Interviewer: A histidine stands out on this helical face, with glutamates and small alanines nearby. It belongs to a bacterial stress-response A/B barrel domain-containing protein, and the binder is a nanobody.

The target sequence is: MIKHLVLFQFKEPKLKALDEAAAQLKALLGVVPSLRSMEVGVDFVKSERSMDLSLIATFDDEAGLEAYIHHPAHQEVATFIKAHALLSKACDYQF

The starting nanobody is: EVQLVESGGGLVQPGGSLRLSCAASGRTSSIYSVGWFRQAPGQEREFVALIILSSGGTDYSDSAKGRFTISRDNAKNTVYLQMNSLKPEDTGVYFCAARDRDSYFLNYWGQGTQVTVSS

The predicted pose of the binder on its target:
């Protein structure tokens, strides 16, 4: 199986944008056929080393992760996040 | 920069076949995957199939599975969609799109090629 971890930092003002991004990401579960699970969290420590938002998603294989990236529903969410994010970092691994 | 050009669309009877081509030019070594999408008038663009260029891994929508085959020719920088057993609901404009390996976006899109399945 594949684990897809992404951390995001958002531009200010960010509270509404973080809530909206989290809702849109969670809504992908059941819409994107290859998406097995989706956990989304907003950071509560807010330190200099903190990111603002995380997602943890799972797929059966690399093709499933790629299908998620290609999916129009994901592309809409990615467009929203790109408009609000300063940066993101990802780690994709088998488990 | 990468450019994508689709070809091979046309009019075909139900049950027929077409092969679409997506030719890439420019900085093609940065492309990680290529997907095919389609859009009928008044409908949202929908996913059809993808191929990961390095591994050859593929995925298909439920509507394409068993009827369509995506393939690649790395020497020609071309991705193909073989469409068999075509149905009227397959009618639409078919687009290819490519993802750059460092992006979570479909960075490059072709202009589309029309496929019409009609008696």
């Amino acid at each position: 199986m594949i684990k897809h971890l992404v951390l995001f930092q958002f531009k200010e003002p960010k509270l509404k944008a973080l809530d909206e991004a989290a809702a849109q990401l969670k809504a992908l579960l059941g819409v994107v056929p290859s998406l097995r699970s989706m956990e989304v969290g907003v950071d509560f420590v807010k330190s200099e080393r903190s990111m603002d938002l995380s997602l943890i998603a799972t797929f059966d294989d690399e093709a499933g992760l790629e299908a998620y990236i290609h999916h129009p529903a994901h592309q809409e969410v990615a467009t929203f996040i790109k408009a609000h994010a300063l940066l993101s970092k990802a780690c994709d691994y088998q488990f | 920069e990468v450019q994508l050009v689709e070809s091979g669309g046309g009019l075909v009877q139900p049950g027929g076949s077409l092969r679409l081509s997506c030719a890439a030019s420019g900085r093609t070594s940065s492309i990680y995957s290529v997907g095919w999408f389609r859009q009928a008038p008044g409908q949202e663009r929908e996913f059809v199939a993808l191929i990961i260029l390095s591994s050859g891994g593929t995925d298909y929508s439920d509507s394409a599975k068993g009827r369509f085959t995506i393939s690649r020719d790395n020497a020609k920088n071309t991705v193909y969609l073989q469409m068999n057993s075509l149905k009227p609901e397959d009618t639409g404009v078919y687009f290819c799109a490519a993802r750059d390996r460092d992006s979570y976006f479909l960075n490059y899109w072709g202009q589309g090629t029309q496929v019409t399945v009609s008696s």

What holds them together?

Designer: All structures and binding effects here come from calculation, not experiment. Numbering runs sequentially along each chain, without an antibody scheme. That histidine, the target's His70, meets the binder's Ser33, Phe37, Phe47, Leu50 and Leu106. The target's Glu66 hydrogen-bonds to the binder's Ser33 and forms a salt bridge with its Arg99.

Interviewer: What happens with Y32F in CDR1 and L106A in CDR3?

Designer: Predicted binding is essentially unchanged, so the start remains the running best. Phe32 still rests on the target's Glu66 but lacks the hydroxyl that bonded to Glu62. Ala106 keeps the target's His70 and gives up Gln75. New contacts with the target's Ala63 and Ala67 may compensate.

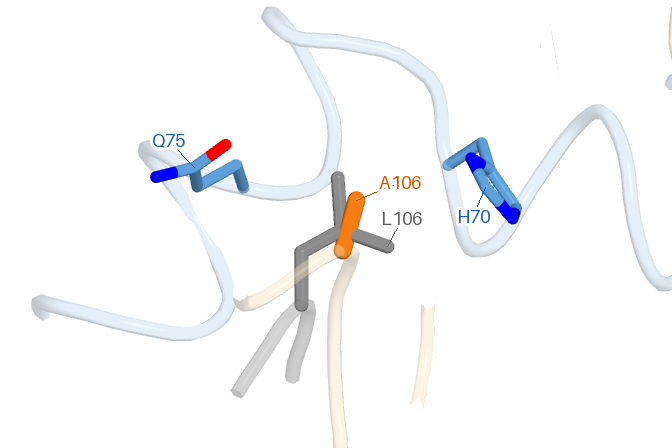
L106A beside the target's His70 and Gln75, with the old side chain gray, the new one orange and target residues blue. Only one of the repeated predictions is pictured each time, with dashes for its possible hydrogen bonds; the discussion ignores those that don't recur across predictions.

Interviewer: And R99Q with Y104D, both in CDR3?

Designer: The calculation strongly disfavors them, and finds no reliable binding arrangement. Gln99 cannot form arginine's salt bridge to the target's Glu66, and Asp104 brings negative charge to an already acidic face. Either could be responsible.

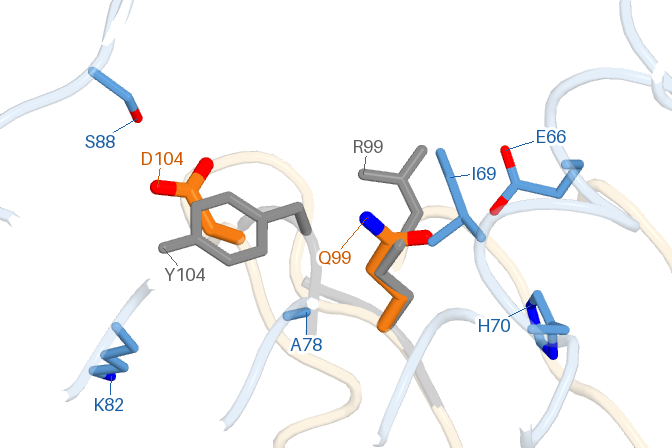
R99Q and Y104D laid onto the earlier pose, with target residues including Glu66, Ile69 and Lys82.

Interviewer: What about S33R in CDR1 with L50M in CDR2?

Designer: The predicted loss is large, with no dependable placement. Ser33 hydrogen-bonds to the target's Glu66 and His70, and Leu50 lies against both. Arginine might seem a good partner for glutamate, but probably needs more room than serine leaves. Methionine's share is unknown.

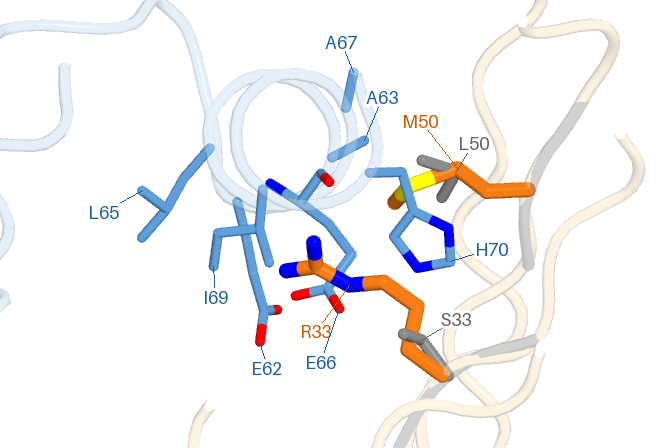
S33R and L50M laid onto the earlier pose, with target residues including Glu66, Ala67 and His70.

Interviewer: How does Y32S fare alone?

Designer: It ranks far worse, and the complex becomes uncertain. Serine keeps a hydroxyl but loses the ring lying on the target's Glu66. Since phenylalanine was tolerated in an earlier variant, the ring appears to matter more than the bond to Glu62.

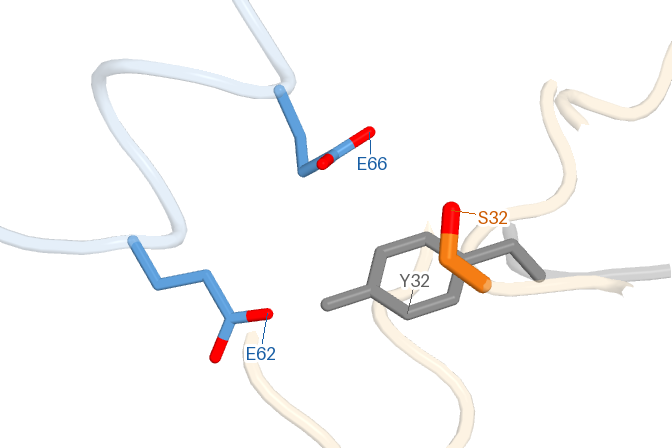
Y32S beside the target's Glu62 and Glu66.

Interviewer: And Y104I in CDR3?

Designer: It is predicted to boost binding, and becomes the running best. Tyr104 only grazed the target. Ile104 nestles against the target's Ala78 and makes a backbone hydrogen bond to Gln75, although the binder's Leu106 loses its packing there. A more compact nonpolar side chain plausibly lets the loop settle against the helix.

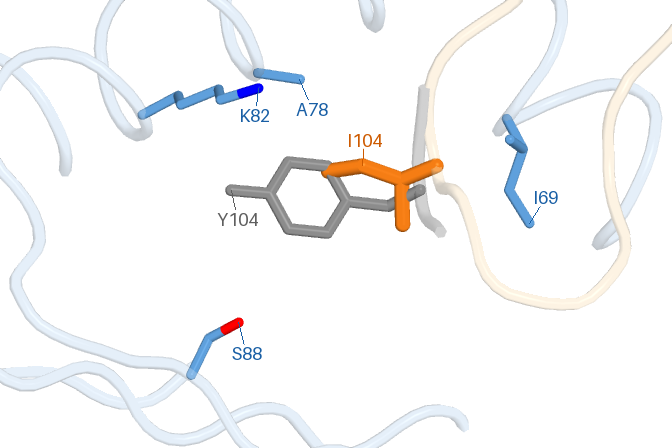
Y104I with the target's Ile69, Ala78, Lys82 and Ser88.

Interviewer: From there, what do Y32N and G35R do in CDR1?

Designer: Predicted binding is sharply reduced, with no trustworthy pose. Asparagine removes the ring over the target's Glu66, while arginine adds a long side chain where glycine just brushed His70. Lost packing and crowding are both plausible.

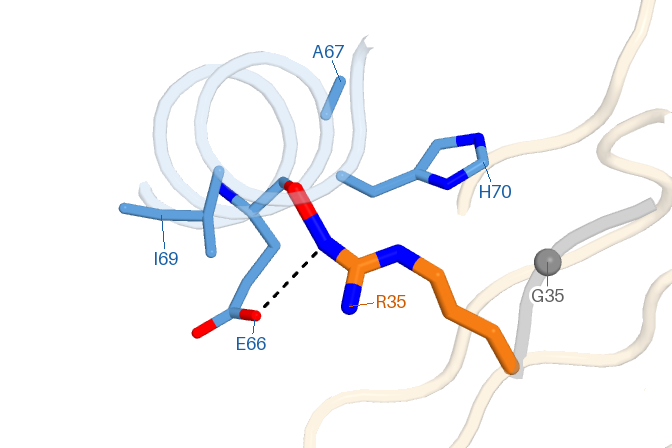
G35R near the target's Glu66, Ala67, Ile69 and His70.

Interviewer: What about Y32F with D59N in CDR2?

Designer: The calculation favors the pair, and both changes carry forward. Phe32 holds the target's Glu66 without bonding to Glu62, and Asn59 covers the target's Ala63 and Ala67 as aspartate did. No new contact explains the gain, though a neutral amide may be easier to bury against alanines.

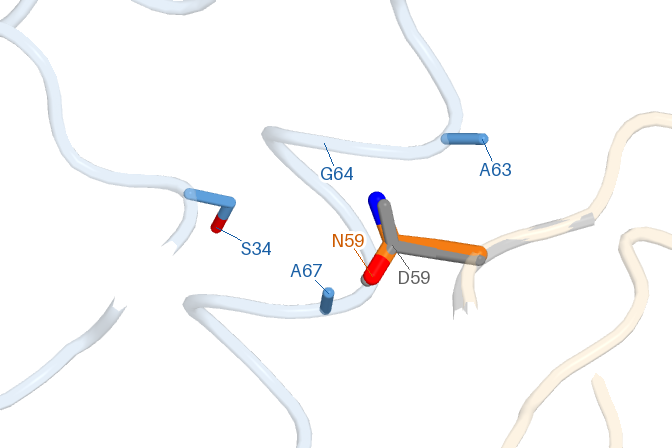
D59N facing the target's Ser34, Ala63, Gly64 and Ala67.

Interviewer: And G35N by itself?

Designer: It ranks far worse. Asn35 gains a hydrogen bond to the target's His70, but the binder's Ser33 loses its own, and Phe37 comes away from the target's His70 and Pro72. A side chain here seems to displace its neighbors, so the new bond comes at a price.

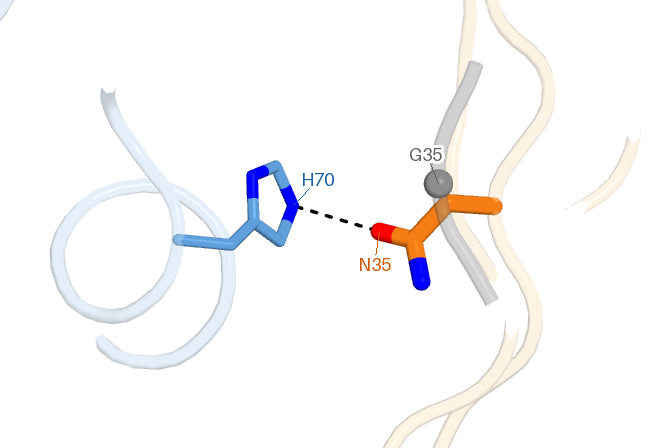
G35N beside the target's His70.

Interviewer: How about F32L and V34F in CDR1?

Designer: They are predicted to diminish binding greatly. Leu32 hardly reaches the target's Glu66, and the binder's Phe34 only skims His70, as valine did. Leucine may be a poor substitute for a flat ring, though the bulk at 34 could also distort the loop.

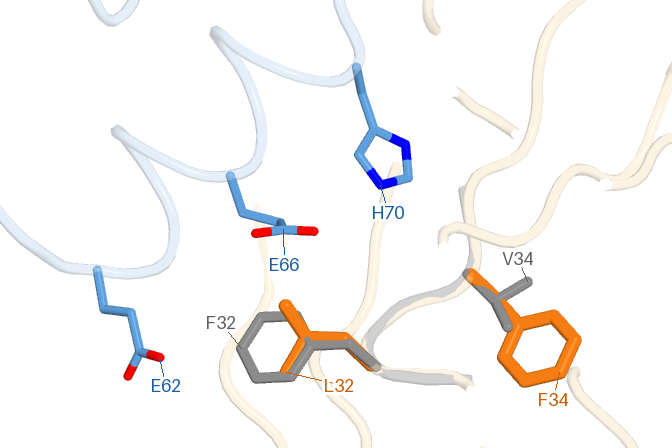
F32L and V34F with the target's Glu62, Glu66 and His70.

Interviewer: What comes of S55N in CDR2 with R99F in CDR3?

Designer: Predicted binding is about level, so neither is kept. Phe99 trades the salt bridge to the target's Glu66 for packing on His70, while the binder's Ser33, Phe37 and Phe47 lose contacts with that histidine. The binder's Arg101 now pairs with the target's Glu62, which Asn55 only brushes. These exchanges may cancel out.

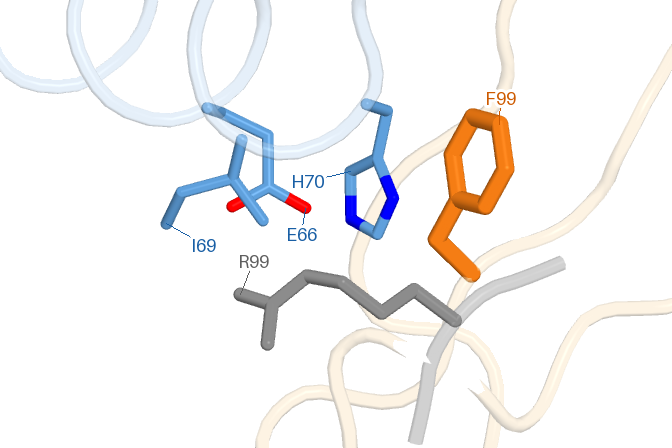
R99F with the target's Glu66, Ile69 and His70.

Interviewer: And R99F with its CDR3 neighbor D100E?

Designer: Predicted binding is improved, making this the running best. Again Phe99 lies on the target's His70, and Arg101 bridges to Glu62. The binder's Phe47 reaches the target's His71, and Asn59 its Gly64. Neither aspartate nor glutamate at 100 steadily touches the target, so contacts don't explain the edge over the previous variant.

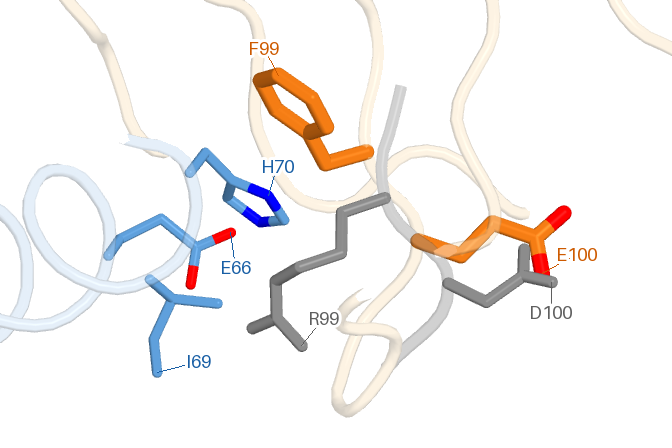
R99F and D100E near the target's Glu66, Ile69 and His70.

Interviewer: What about I52H in CDR2 with F105W in CDR3?

Designer: That is a large predicted loss, without a credible docked position. Ile52 sat on the target's Glu62 and Ala63, and Phe105 on its Ala78, Thr79 and Lys82. A polar ring at the first site or a larger ring at the second could spoil the fit.

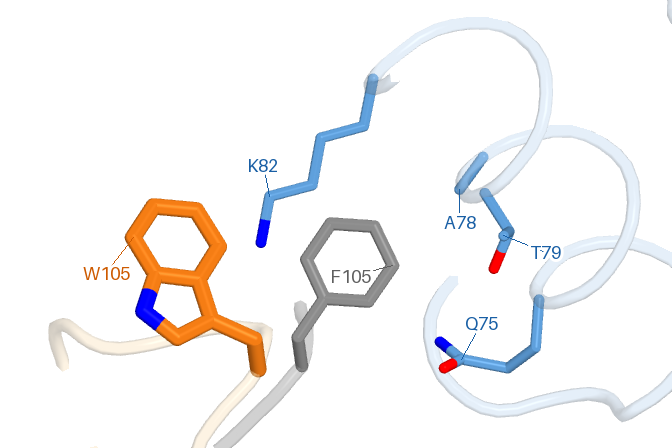
F105W laid onto the earlier pose, with the target's Gln75, Ala78, Thr79 and Lys82.

Interviewer: And S33R combined with I52L?

Designer: It ranks far worse, again with no reliable pose. Arginine replaces the small serine bonded to the target's Glu66, and leucine alters the branching against Glu62 and Ala63. Both variants containing Arg33 fare badly, which suggests crowding, but neither isolates it.

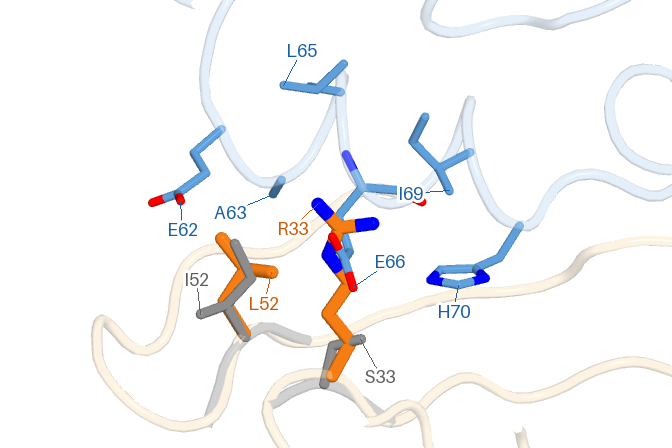
S33R and I52L laid onto the earlier pose, with target residues including Glu62, Ala63 and Glu66.

Interviewer: How do I52H and N59L do in CDR2?

Designer: They are heavily disfavored by the calculation, which cannot place the nanobody with confidence. Ile52 and Asn59 both touched the target's Ala63, with Asn59 also covering Gly64 and Ala67. Such a flat patch may demand closely matched shapes.

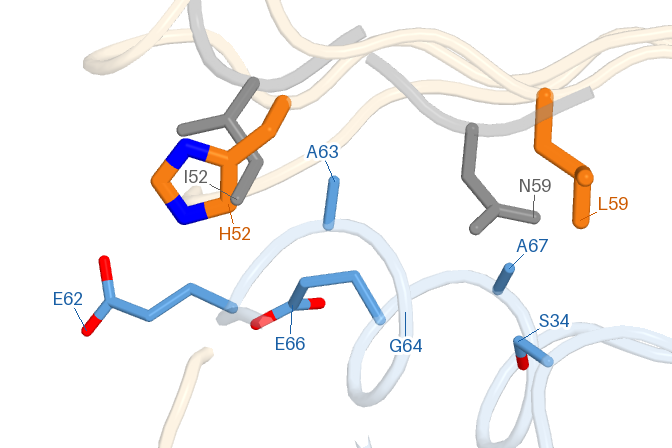
I52H and N59L with target residues including Glu62, Ala63, Gly64 and Ala67.

Interviewer: What if N59L comes with T58F, also in CDR2?

Designer: Predicted binding drops steeply. Leu59 only grazes the patch that asparagine covered, and Phe58 stays as marginal to the target's Ala63 as threonine was. The binder's Phe37 and Phe47 also lose the target's Pro72 and His71. Extra hydrophobicity apparently does not ensure closer packing.

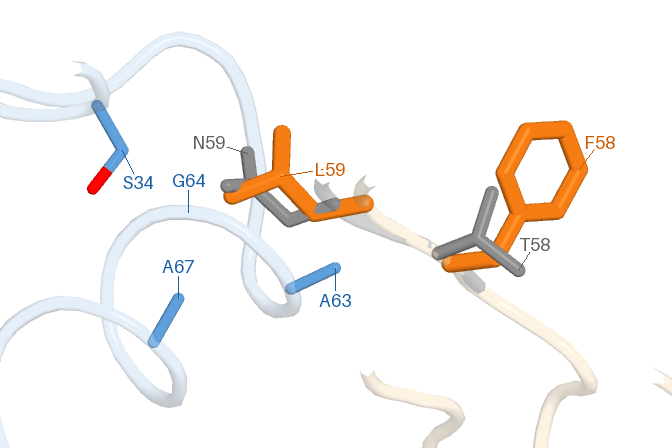
T58F and N59L near the target's Ser34, Ala63, Gly64 and Ala67.

Interviewer: And F99G alone?

Designer: It brings a large predicted loss. Glycine makes no lasting contact, and although the binder's Leu106 picks up the target's His70, Phe105 slips off Ala78 and Thr79. A substantial side chain at 99 may both fill the interface and brace CDR3.

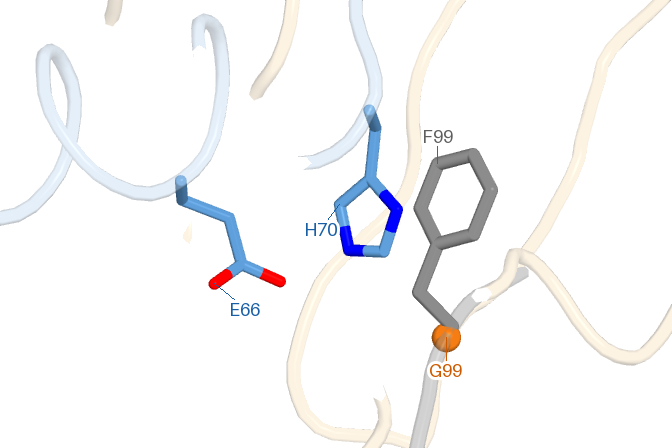
F99G beside the target's Glu66 and His70.

Interviewer: What about I52W with T58I in CDR2?

Designer: The pair ranks far worse, and its placement is uncertain. Tryptophan may be too large for isoleucine's spot against the target's Glu62 and Ala63. Thr58 had little contact to lose, but its replacement could still contribute.

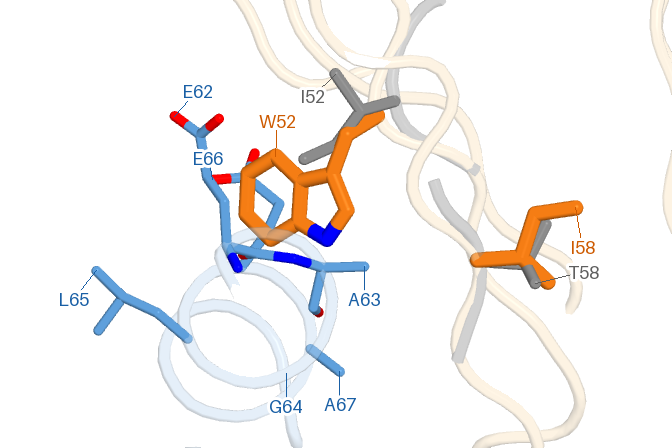
I52W and T58I laid onto the earlier pose, with target residues from Glu62 to Ala67.

Interviewer: And F32Y, restoring the original tyrosine?

Designer: Predicted binding is about the same, so Phe32 stays. Either ring rests on the target's Glu66, and the hydrogen bond to Glu62 does not return. This hints that D59N supplied the earlier gain when paired with Y32F.

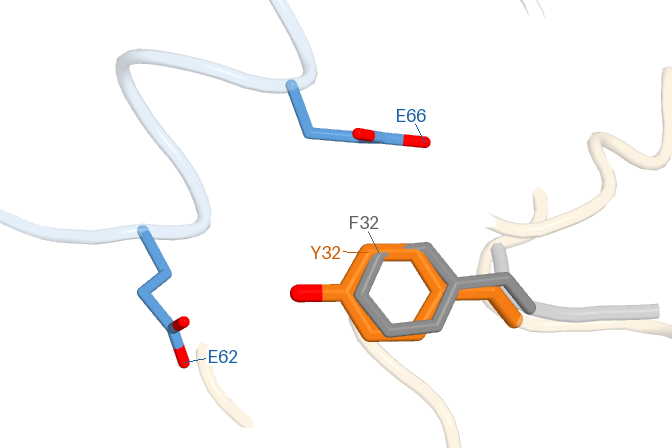
F32Y beside the target's Glu62 and Glu66.

Interviewer: How does L50V in CDR2 fare with F99G?

Designer: It is disfavored by the calculation, though less than F99G alone. Val50 touches the target's Ala67 instead of Glu66, and Gly99 scarcely meets His70. The binder's Ser33 and Phe37 regain that histidine, perhaps offsetting part of the missing ring.

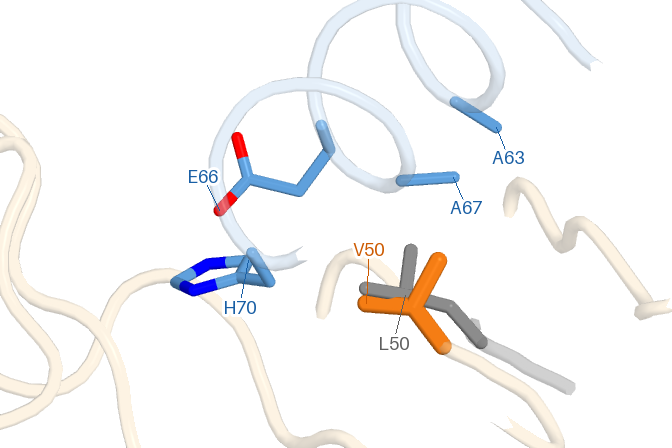
L50V with the target's Ala63, Glu66, Ala67 and His70.

Interviewer: Which design comes out best overall?

Designer: The one carrying Y32F, D59N, R99F, D100E and Y104I. It ranks far better than the start, with a confidently predicted interface.

Its sequence is: EVQLVESGGGLVQPGGSLRLSCAASGRTSSIFSVGWFRQAPGQEREFVALIILSSGGTNYSDSAKGRFTISRDNAKNTVYLQMNSLKPEDTGVYFCAAFERDSIFLNYWGQGTQVTVSS

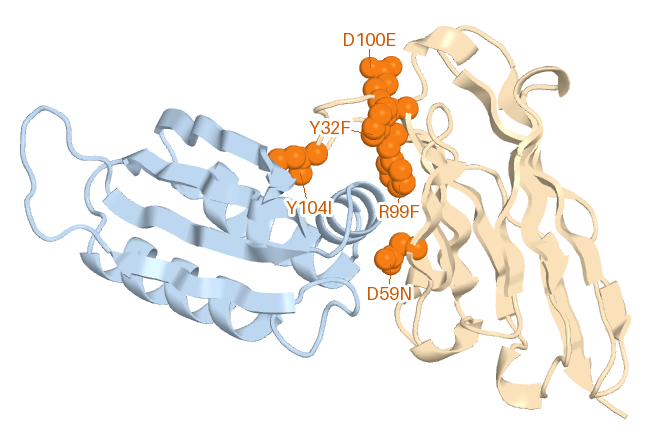
The final complex, with the target pale blue, the binder pale orange and side chains that differ from the start as orange spheres.

Interviewer: So what does this target want from a binder?

Designer: The predictions favor close packing along its helices, with a few polar anchors. On the binder, that means an aromatic ring at 32 and a small hydrogen-bonding serine at 33, both against the target's Glu66. Ile52 and a neutral Asn59 suit the patch around the target's Ala63. In CDR3, Phe99 covers the target's His70, Arg101 pairs with Glu62, Ile104 bonds through its backbone to Gln75, and Phe105 spans Ala78, Thr79 and Lys82.

The clearest things to avoid are serine at 32, asparagine in place of Gly35, and glycine at 99. Arginine at 33 or 35, replacements for Ile52 and leucine at 59 also look unfavorable, though that evidence comes only from paired changes.